The target is coenzyme PQQ synthesis protein D (PqqD) from Paenibacillus.

Target sequence: MASYIHKEKFEVLELDGESVILNADAFMVTTLNEVGSFCWSLLHEPCTIRQMIQTVQTHYAVEDESIEQDIEQFVTHLMDCGLIRHAS

Starting nanobody, numbered sequentially along the chain: EVQLVESGGGLVQPGGSLRLSCAASGGTSSRIYMGWFRQAPGKEREFVAAILSPFNARAYADSVKGRFTISADNSKNTAYLQMNSLKPEDTAVYYCAKRTGGGYADWGQGTLVTVSS

The two are predicted to dock like this:
Amino acid sequence: MASYIHKEKFEVLELDGESVILNADAFMVTTLNEVGSFCWSLLHEPCTIRQMIQTVQTHYAVEDESIEQDIEQFVTHLMDCGLIRHAS
Amino acid sequence: EVQLVESGGGLVQPGGSLRLSCAASGGTSSRIYMGWFRQAPGKEREFVAAILSPFNARAYADSVKGRFTISADNSKNTAYLQMNSLKPEDTAVYYCAKRTGGGYADWGQGTLVTVSS
Repeated sequence: MASYIHKEKFEVLELDGESVILNADAFMVTTLNEVGSFCWSLLHEPCTIRQMIQTVQTHYAVEDESIEQDIEQFVTHLMDCGLIRHAS
Repeated sequence: EVQLVESGGGLVQPGGSLRLSCAASGGTSSRIYMGWFRQAPGKEREFVAAILSPFNARAYADSVKGRFTISADNSKNTAYLQMNSLKPEDTAVYYCAKRTGGGYADWGQGTLVTVSS
């Protein structure tokens, strides 16, 4: 099972549970709503997609399996933005 | 099979605004996982903005931050790119693309944006 972690310490601006993440090396800015910010915060430590799904389902009391695809796409998006990497 | 149709391009003066639309058809998901890219003559295609609607996760290239806003309308399966404070260097063909799996696999035909006085 692949695990993921923040690629490095990024500059993050937080307001009302939402986040703006600055990736100066990639010349990109990423914004996240409250749920996205929560998922982002889990990646301070190595985290698998399955662990993220379980944490989100528990925290928000959600049993809908559609969240699995959403989280998979979210993690892939963060990889493409240069914000996370595979943890070794 | 997903088909993407861009619209809203045109000729505009510096400082002006345009709104691009990318309507998706033929897909099975109401999730919007879309990006905008652009290609100026003689240059490689570059990333502009992306949106994943479930988390309202949006990413922007620094060159467009604060001027462009990406959004989505799930009921219309459409992503939008609001472009304000346009500059001559924004002149390009703008392509939308749908993220499927681990990358952008489905691409539109492009819409031309020309910023010139």

All structures here are computed, and every binding outcome is a prediction drawn from a modelled interface rather than a measurement.

## R31S, P54S, R58K

The binder's Arg31 hydrogen-bonds to target Ser66 and forms a salt bridge with Asp70. Its Pro54 rests on Asp70, and its Arg58 pairs backbones with target Thr31. Would this variant be predicted to bind less well than the starting design, our first baseline?

No, better, and it becomes the baseline. Ser31 hydrogen-bonds to target Gln73, while Ser54 and Lys58 keep their predecessors' contacts. Binder Tyr33 shifts from target Asp70 to His77. No single edit can take the credit.

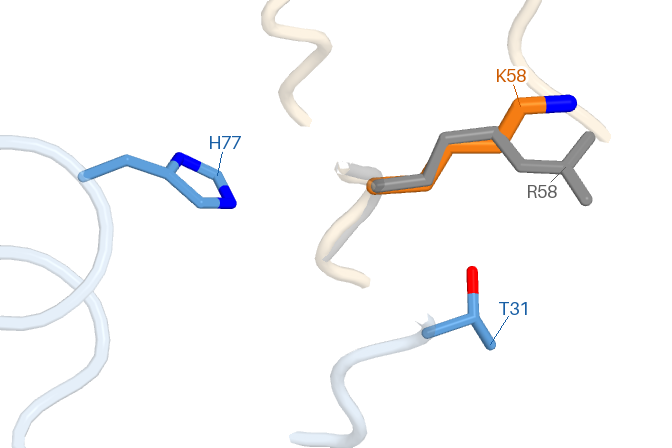
R58K near target Thr31 and His77, with the old side chain gray, the new one orange and target residues blue. Each close-up shows one of several predicted models, with close polar atoms joined by dashes; the discussion ignores those that don't recur across predictions.

## S30L, Y33Q, K58T, R99W

Binder Ser30 grazes target Gln69, Tyr33 lies against Gln73, Thr76 and His77, Lys58 pairs with Thr31, and Arg99 forms a salt bridge with Asp80. Which is predicted to bind more strongly, variant or baseline?

The baseline, by far. The variant finds no reliable pose, plausibly because it loses both the ring and the salt bridge.

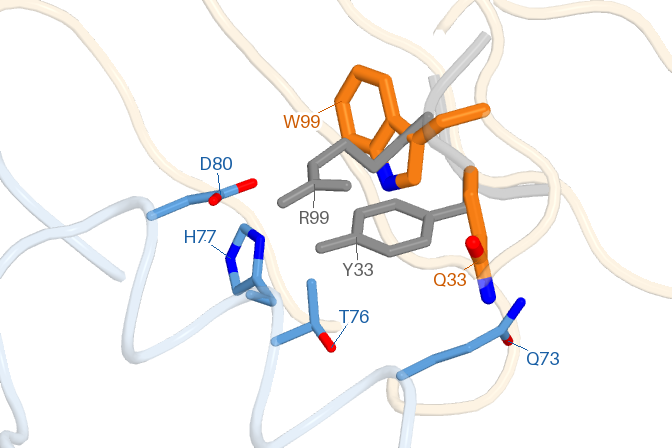
Y33Q and R99W overlaid on the baseline pose, near target Gln73, His77 and Asp80.

## S31H, L52H, F55Y

Binder Ser31 bonds to target Gln73, Leu52 touches Gln73 and Phe74, and Phe55 nestles among Val35, Asp70, Ile71 and Phe74. Is there a predicted binding penalty?

Yes, a large one, with no dependable pose. An added hydroxyl may suit that mostly greasy pocket poorly, though either histidine could be responsible.

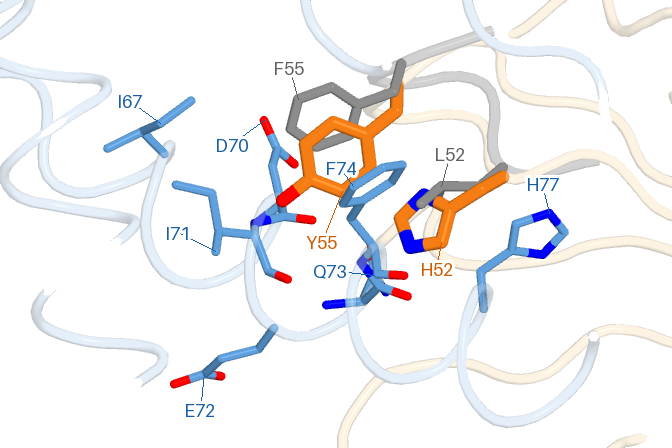
F55Y and L52H overlaid on the baseline pose, near target Ile71, Gln73 and Phe74.

## Y33D, S54T, Y104W, A105D

Binder Tyr33 covers target Gln73, Thr76 and His77, Ser54 touches Asp70, Tyr104 brushes Asp80, and Ala105 has no lasting contact. What happens to predicted affinity?

It falls sharply. Thr54 gains a hydrogen bond to target Asp70 and binder Arg99 one to His77, but Asp33, Trp104 and Asp105 make no stable contact. Losing the ring at 33 probably contributes.

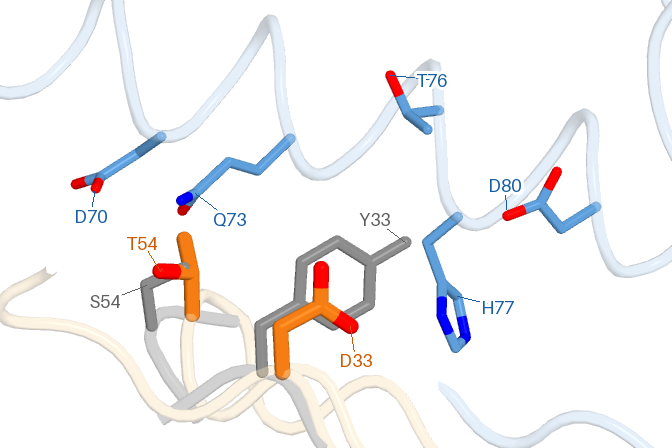
Y33D and S54T near target Asp70, Gln73 and His77.

## K58S

Binder Lys58 pairs backbones with target Thr31. Would K58S be expected to bind less well than the baseline?

Yes, less well. The backbone bond survives, so the contacts leave the drop unexplained.

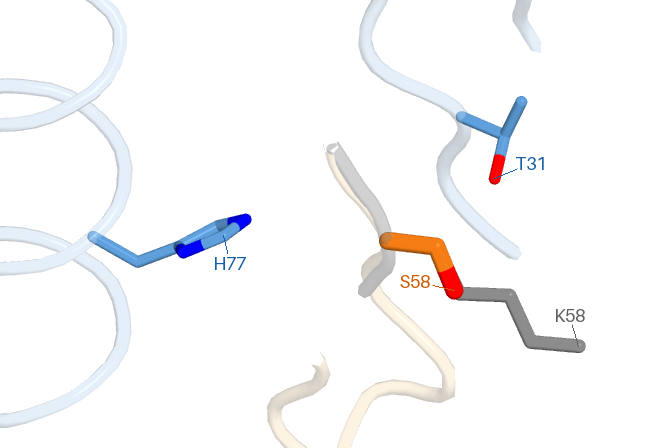
K58S near target Thr31 and His77.

## S30N, S31T, F55D

Binder Ser30 skims target Gln69, Ser31 bonds to Gln73, and Phe55 fills the pocket by Ile71 and Phe74. Does the prediction favor variant or baseline?

The baseline, by a wide margin, and the variant cannot be placed with confidence. A likely cause is Asp55, which would bring negative charge into a hydrophobic pocket beside target Asp70.

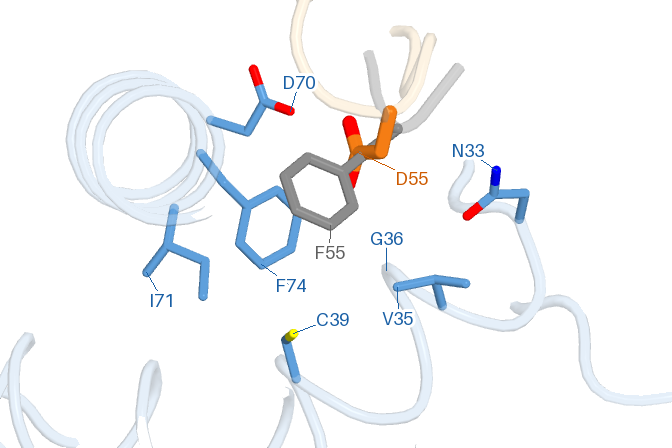
F55D overlaid on the baseline pose, near target Val35, Asp70, Ile71 and Phe74.

## S31N, L52D, F55P, N56Y

Binder Ser31 and Leu52 both meet target Gln73, Phe55 occupies the pocket, and Asn56 leans on Asn33. Do these edits carry a predicted penalty?

None, and no bonus either, so the baseline stays. Tyr56 takes over the pocket, touching target Val35, Gly36, Asp70, Ile71 and Phe74, while Pro55 keeps a backbone bond to Asn33. Binder Asp52 bonds to His77, and Ser53 to Asp70 and Gln73. Apparently a neighboring position can supply the ring, even one bearing a hydroxyl.

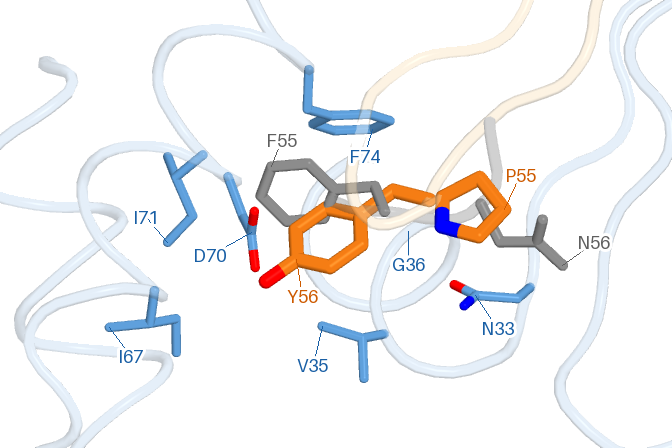
N56Y and F55P, with the old binder overlaid on the new pose, near target Asn33, Ile71 and Phe74.

## S31D

Binder Ser31 hydrogen-bonds to target Gln73. How does predicted affinity respond to S31D?

It falls. The bond is lost, and Asp31 sits close to target Asp70, where the like charges probably repel.

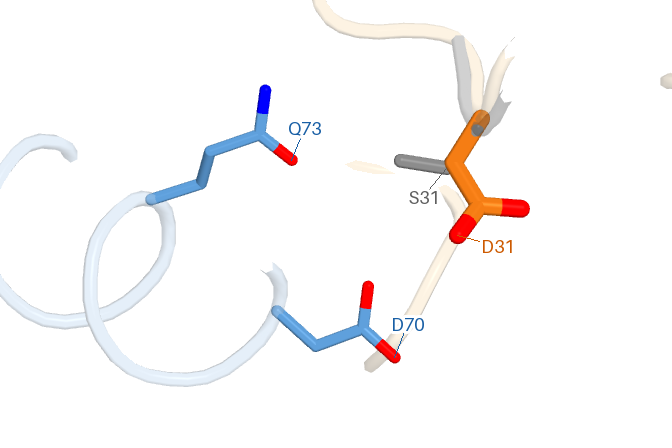
S31D near target Asp70 and Gln73.

## S30G, S31T, Y33R, R99L

Binder Ser30 and Ser31 meet target Gln69 and Gln73, Tyr33 lies on His77 and its neighbors, and Arg99 pairs with Asp80. Would this variant be predicted to bind less well?

Yes, far less well, with no trustworthy pose. Again ring and salt bridge go together, so their costs cannot be separated.

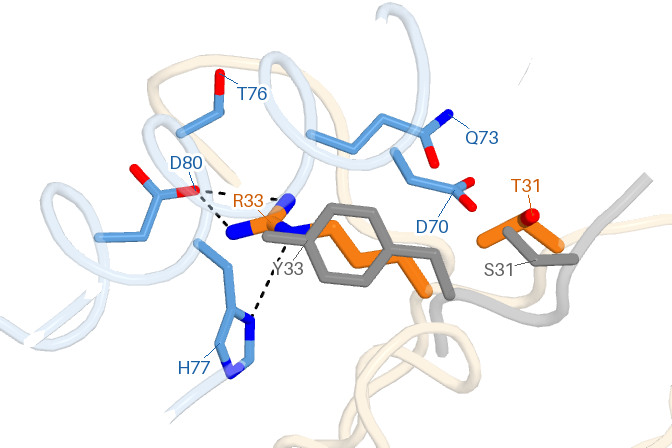
Y33R and S31T near target Asp70, Gln73 and His77.

## S31Y

Binder Ser31 reaches target Gln73 with its small hydroxyl side chain. Which ranks higher in predicted binding, S31Y or the baseline?

The baseline, by a long way. Tyr31 still bonds to target Gln73 and adds packing against it and Gln69. Bulk may be awkward here, but the contacts do not account for the loss.

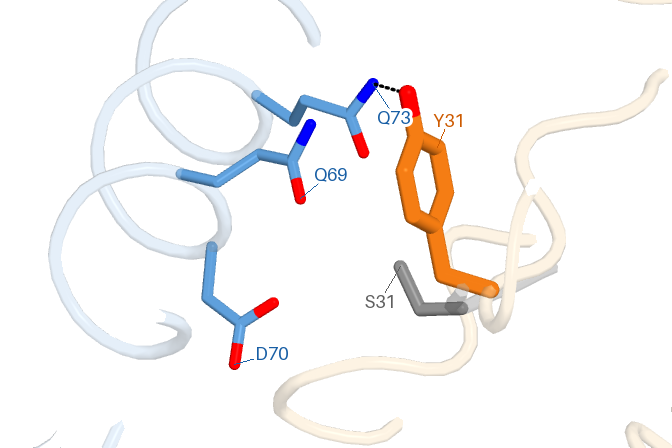
S31Y near target Gln69, Asp70 and Gln73.

## Y33F

Binder Tyr33 lies across target Gln73, Thr76 and His77 and hydrogen-bonds to the His77 backbone. Any predicted penalty from Y33F?

None; it is a bonus, and this variant becomes the baseline. Phe33 keeps the packing without the hydrogen bond, and binder Arg99 now touches target Thr76. This helix face seems to reward the ring itself, and the hydroxyl may cost more to bury than its bond repays.

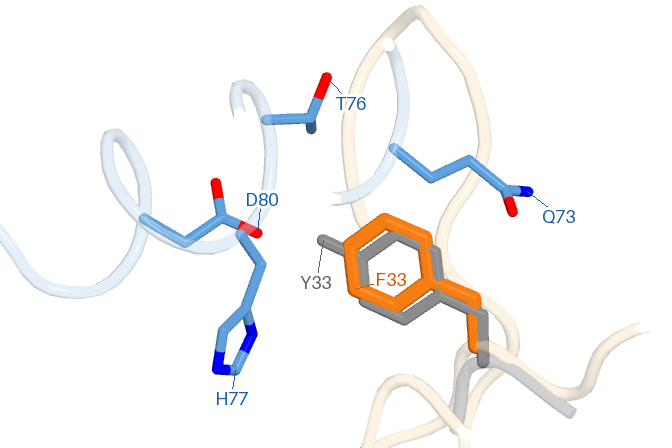
Y33F near target Gln73, Thr76 and His77.

## S31G, F33W, R99E

Binder Ser31 bonds to target Gln73, Phe33 rests on the same helix, and Arg99 touches Thr76 and pairs with Asp80. Where does predicted affinity go?

Steeply down, with no convincing pose. Glu99 would likely repel target Asp80, and tryptophan may be too large at 33.

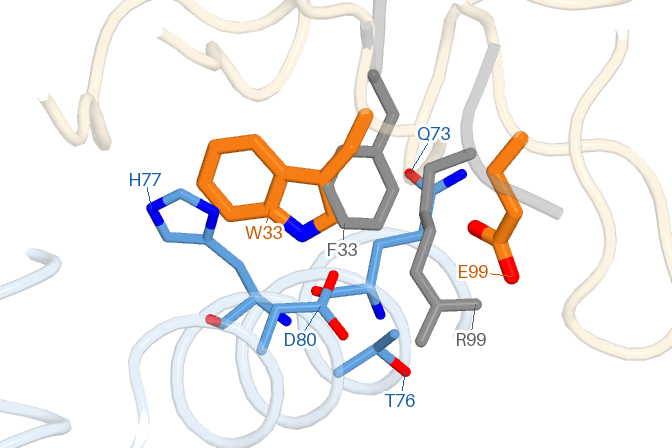
F33W and R99E overlaid on the baseline pose, near target Thr76, His77 and Asp80.

## Y104N

Binder Tyr104 makes only glancing contact with target Asp80. Would Y104N be expected to weaken binding?

Yes, greatly, and no reliable pose emerges. So faint a contact cannot explain this; perhaps the tyrosine supports the binder's CDR3 loop, which carries Arg99.

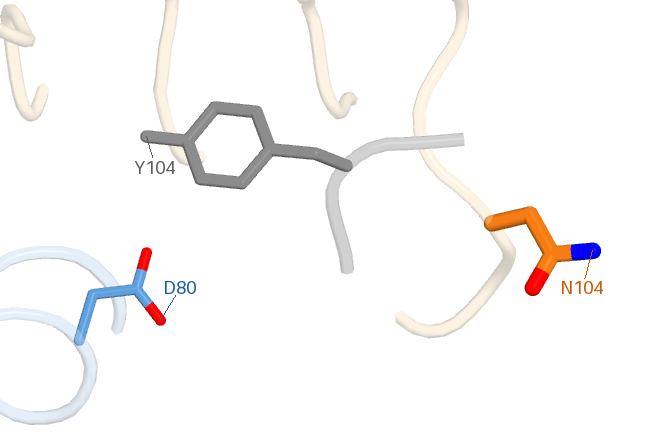
Y104N overlaid on the baseline pose, near target Asp80.

## G101R

Binder Gly101 has no persistent target contact. Which is predicted to bind more strongly, G101R or the baseline?

Neither; they look equivalent, and the baseline stays. Arg101 only brushes target Glu72, forming no salt bridge, while binder Ala57 loses touch with Phe74.

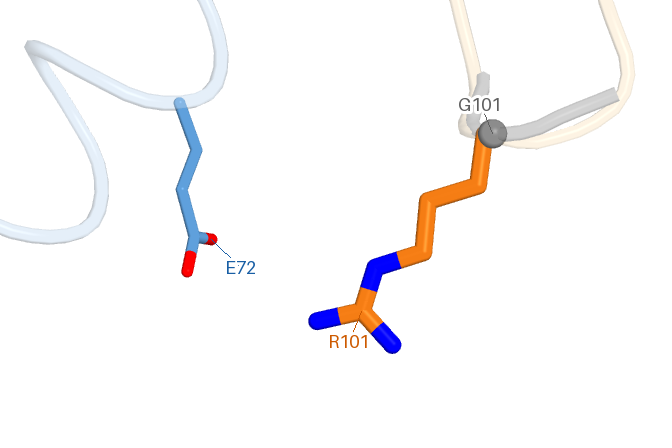
G101R near target Glu72.

## L52Q, N56D, G102S, A105D

Binder Leu52 touches target Gln73 and Phe74, and Asn56 leans on Asn33. Gly102 and Ala105 have no lasting contact. Is a binding penalty predicted?

No, a gain, and this variant becomes the baseline. Gln52 hydrogen-bonds to target Gln73 and touches His77, Asp56 stays on Asn33, and Ser102 and Asp105 remain off the interface. Binder Ser31 and Ser54 gain bonds to Asp70, and Phe55 pairs backbones with Asn33. This richer polar network may explain the gain, though no edit is isolated.

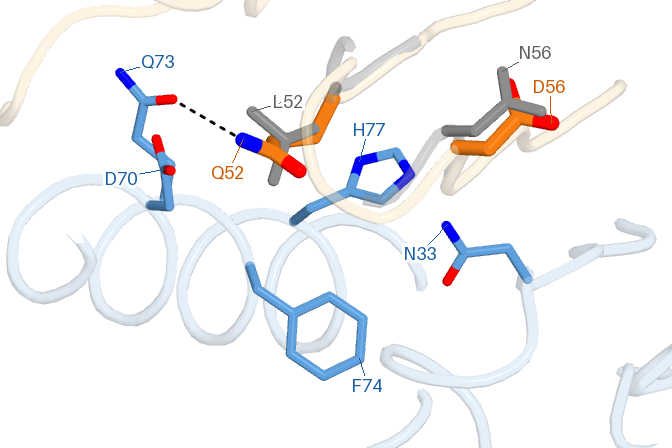
L52Q and N56D near target Asn33, Gln73 and His77.

## S31N, Q52N, A59K, Y104R

Binder Ser31 bonds to target Asp70 and Gln73, and Gln52 to Gln73. Ala59 lightly touches Met28, Val29, Thr30, His77 and Cys81, and Tyr104 grazes Asp80. What becomes of predicted affinity?

It drops sharply, leaving no dependable pose. Lys59 may crowd a tight spot, and replacing Tyr104 has already proved costly alone.

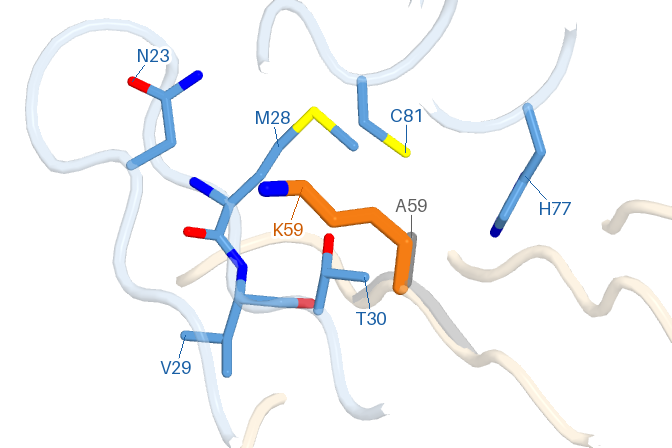
A59K overlaid on the baseline pose, near target Met28, His77 and Cys81.

## A59D

Binder Ala59 sits lightly among target Met28, Val29, Thr30, His77 and Cys81. Would A59D be predicted to bind less well?

Yes, much less well. Asp59 bonds to target Thr30 and presses on Met28, His77 and Cys81, but binder Ala57 loses its backbone bond to His77 and Arg99 leaves Thr76. Burying a charge here probably outweighs the added contacts.

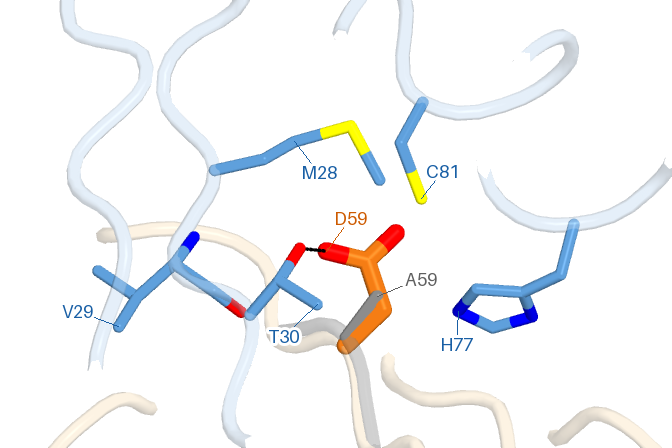
A59D near target Met28, Thr30, His77 and Cys81.

## F55S, D56Y, Y104R

Binder Phe55 fills the target pocket and bonds to Asn33, Asp56 touches Asn33, and Tyr104 skims Asp80. Is variant or baseline the stronger predicted binder?

The baseline, by far; the variant has no credible pose. Tyr56 brings no rescue this time, perhaps because it needs Pro55 or its other earlier partners, or because Tyr104 is gone.

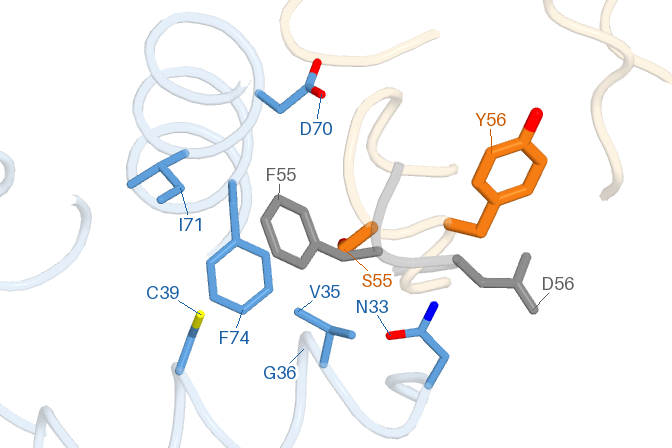
F55S and D56Y overlaid on the baseline pose, near target Asn33, Ile71 and Phe74.

## What the target wants

The best design carries R31S, Y33F, L52Q, P54S, N56D, R58K, G102S and A105D. It has a confidently modelled interface and is predicted to bind far better than the start.

Its sequence: EVQLVESGGGLVQPGGSLRLSCAASGGTSSSIFMGWFRQAPGKEREFVAAIQSSFDAKAYADSVKGRFTISADNSKNTAYLQMNSLKPEDTAVYYCAKRTGSGYDDWGQGTLVTVSS

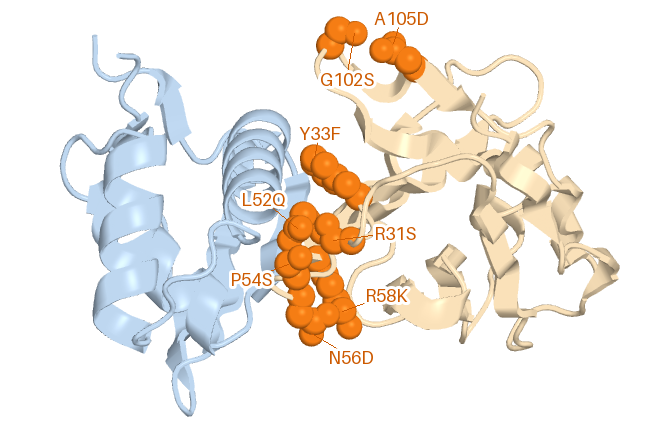
The final complex, with the target pale blue, the binder pale orange and side chains that differ from the start as orange spheres.

The predictions favor two rings on the binder: Phe55 in the pocket lined by target Val35, Gly36, Ile71 and Phe74, and Phe33 against Gln73, Thr76 and His77. Around them, neutral polar side chains at binder positions 31, 52 and 54 hydrogen-bond to target Asp70 and Gln73, while binder Arg99 offers a positive charge to Asp80.

Binder residues 58, 60 and 62 pair backbones with target Thr31, Val29 and Phe27, and lysine does better than serine at 58. The predictions also favor keeping the binder's small Ala59 and its Tyr104, although both barely meet the target. They argue against aspartate or tyrosine at 31, charge at 59, and removing either ring without another to take its place.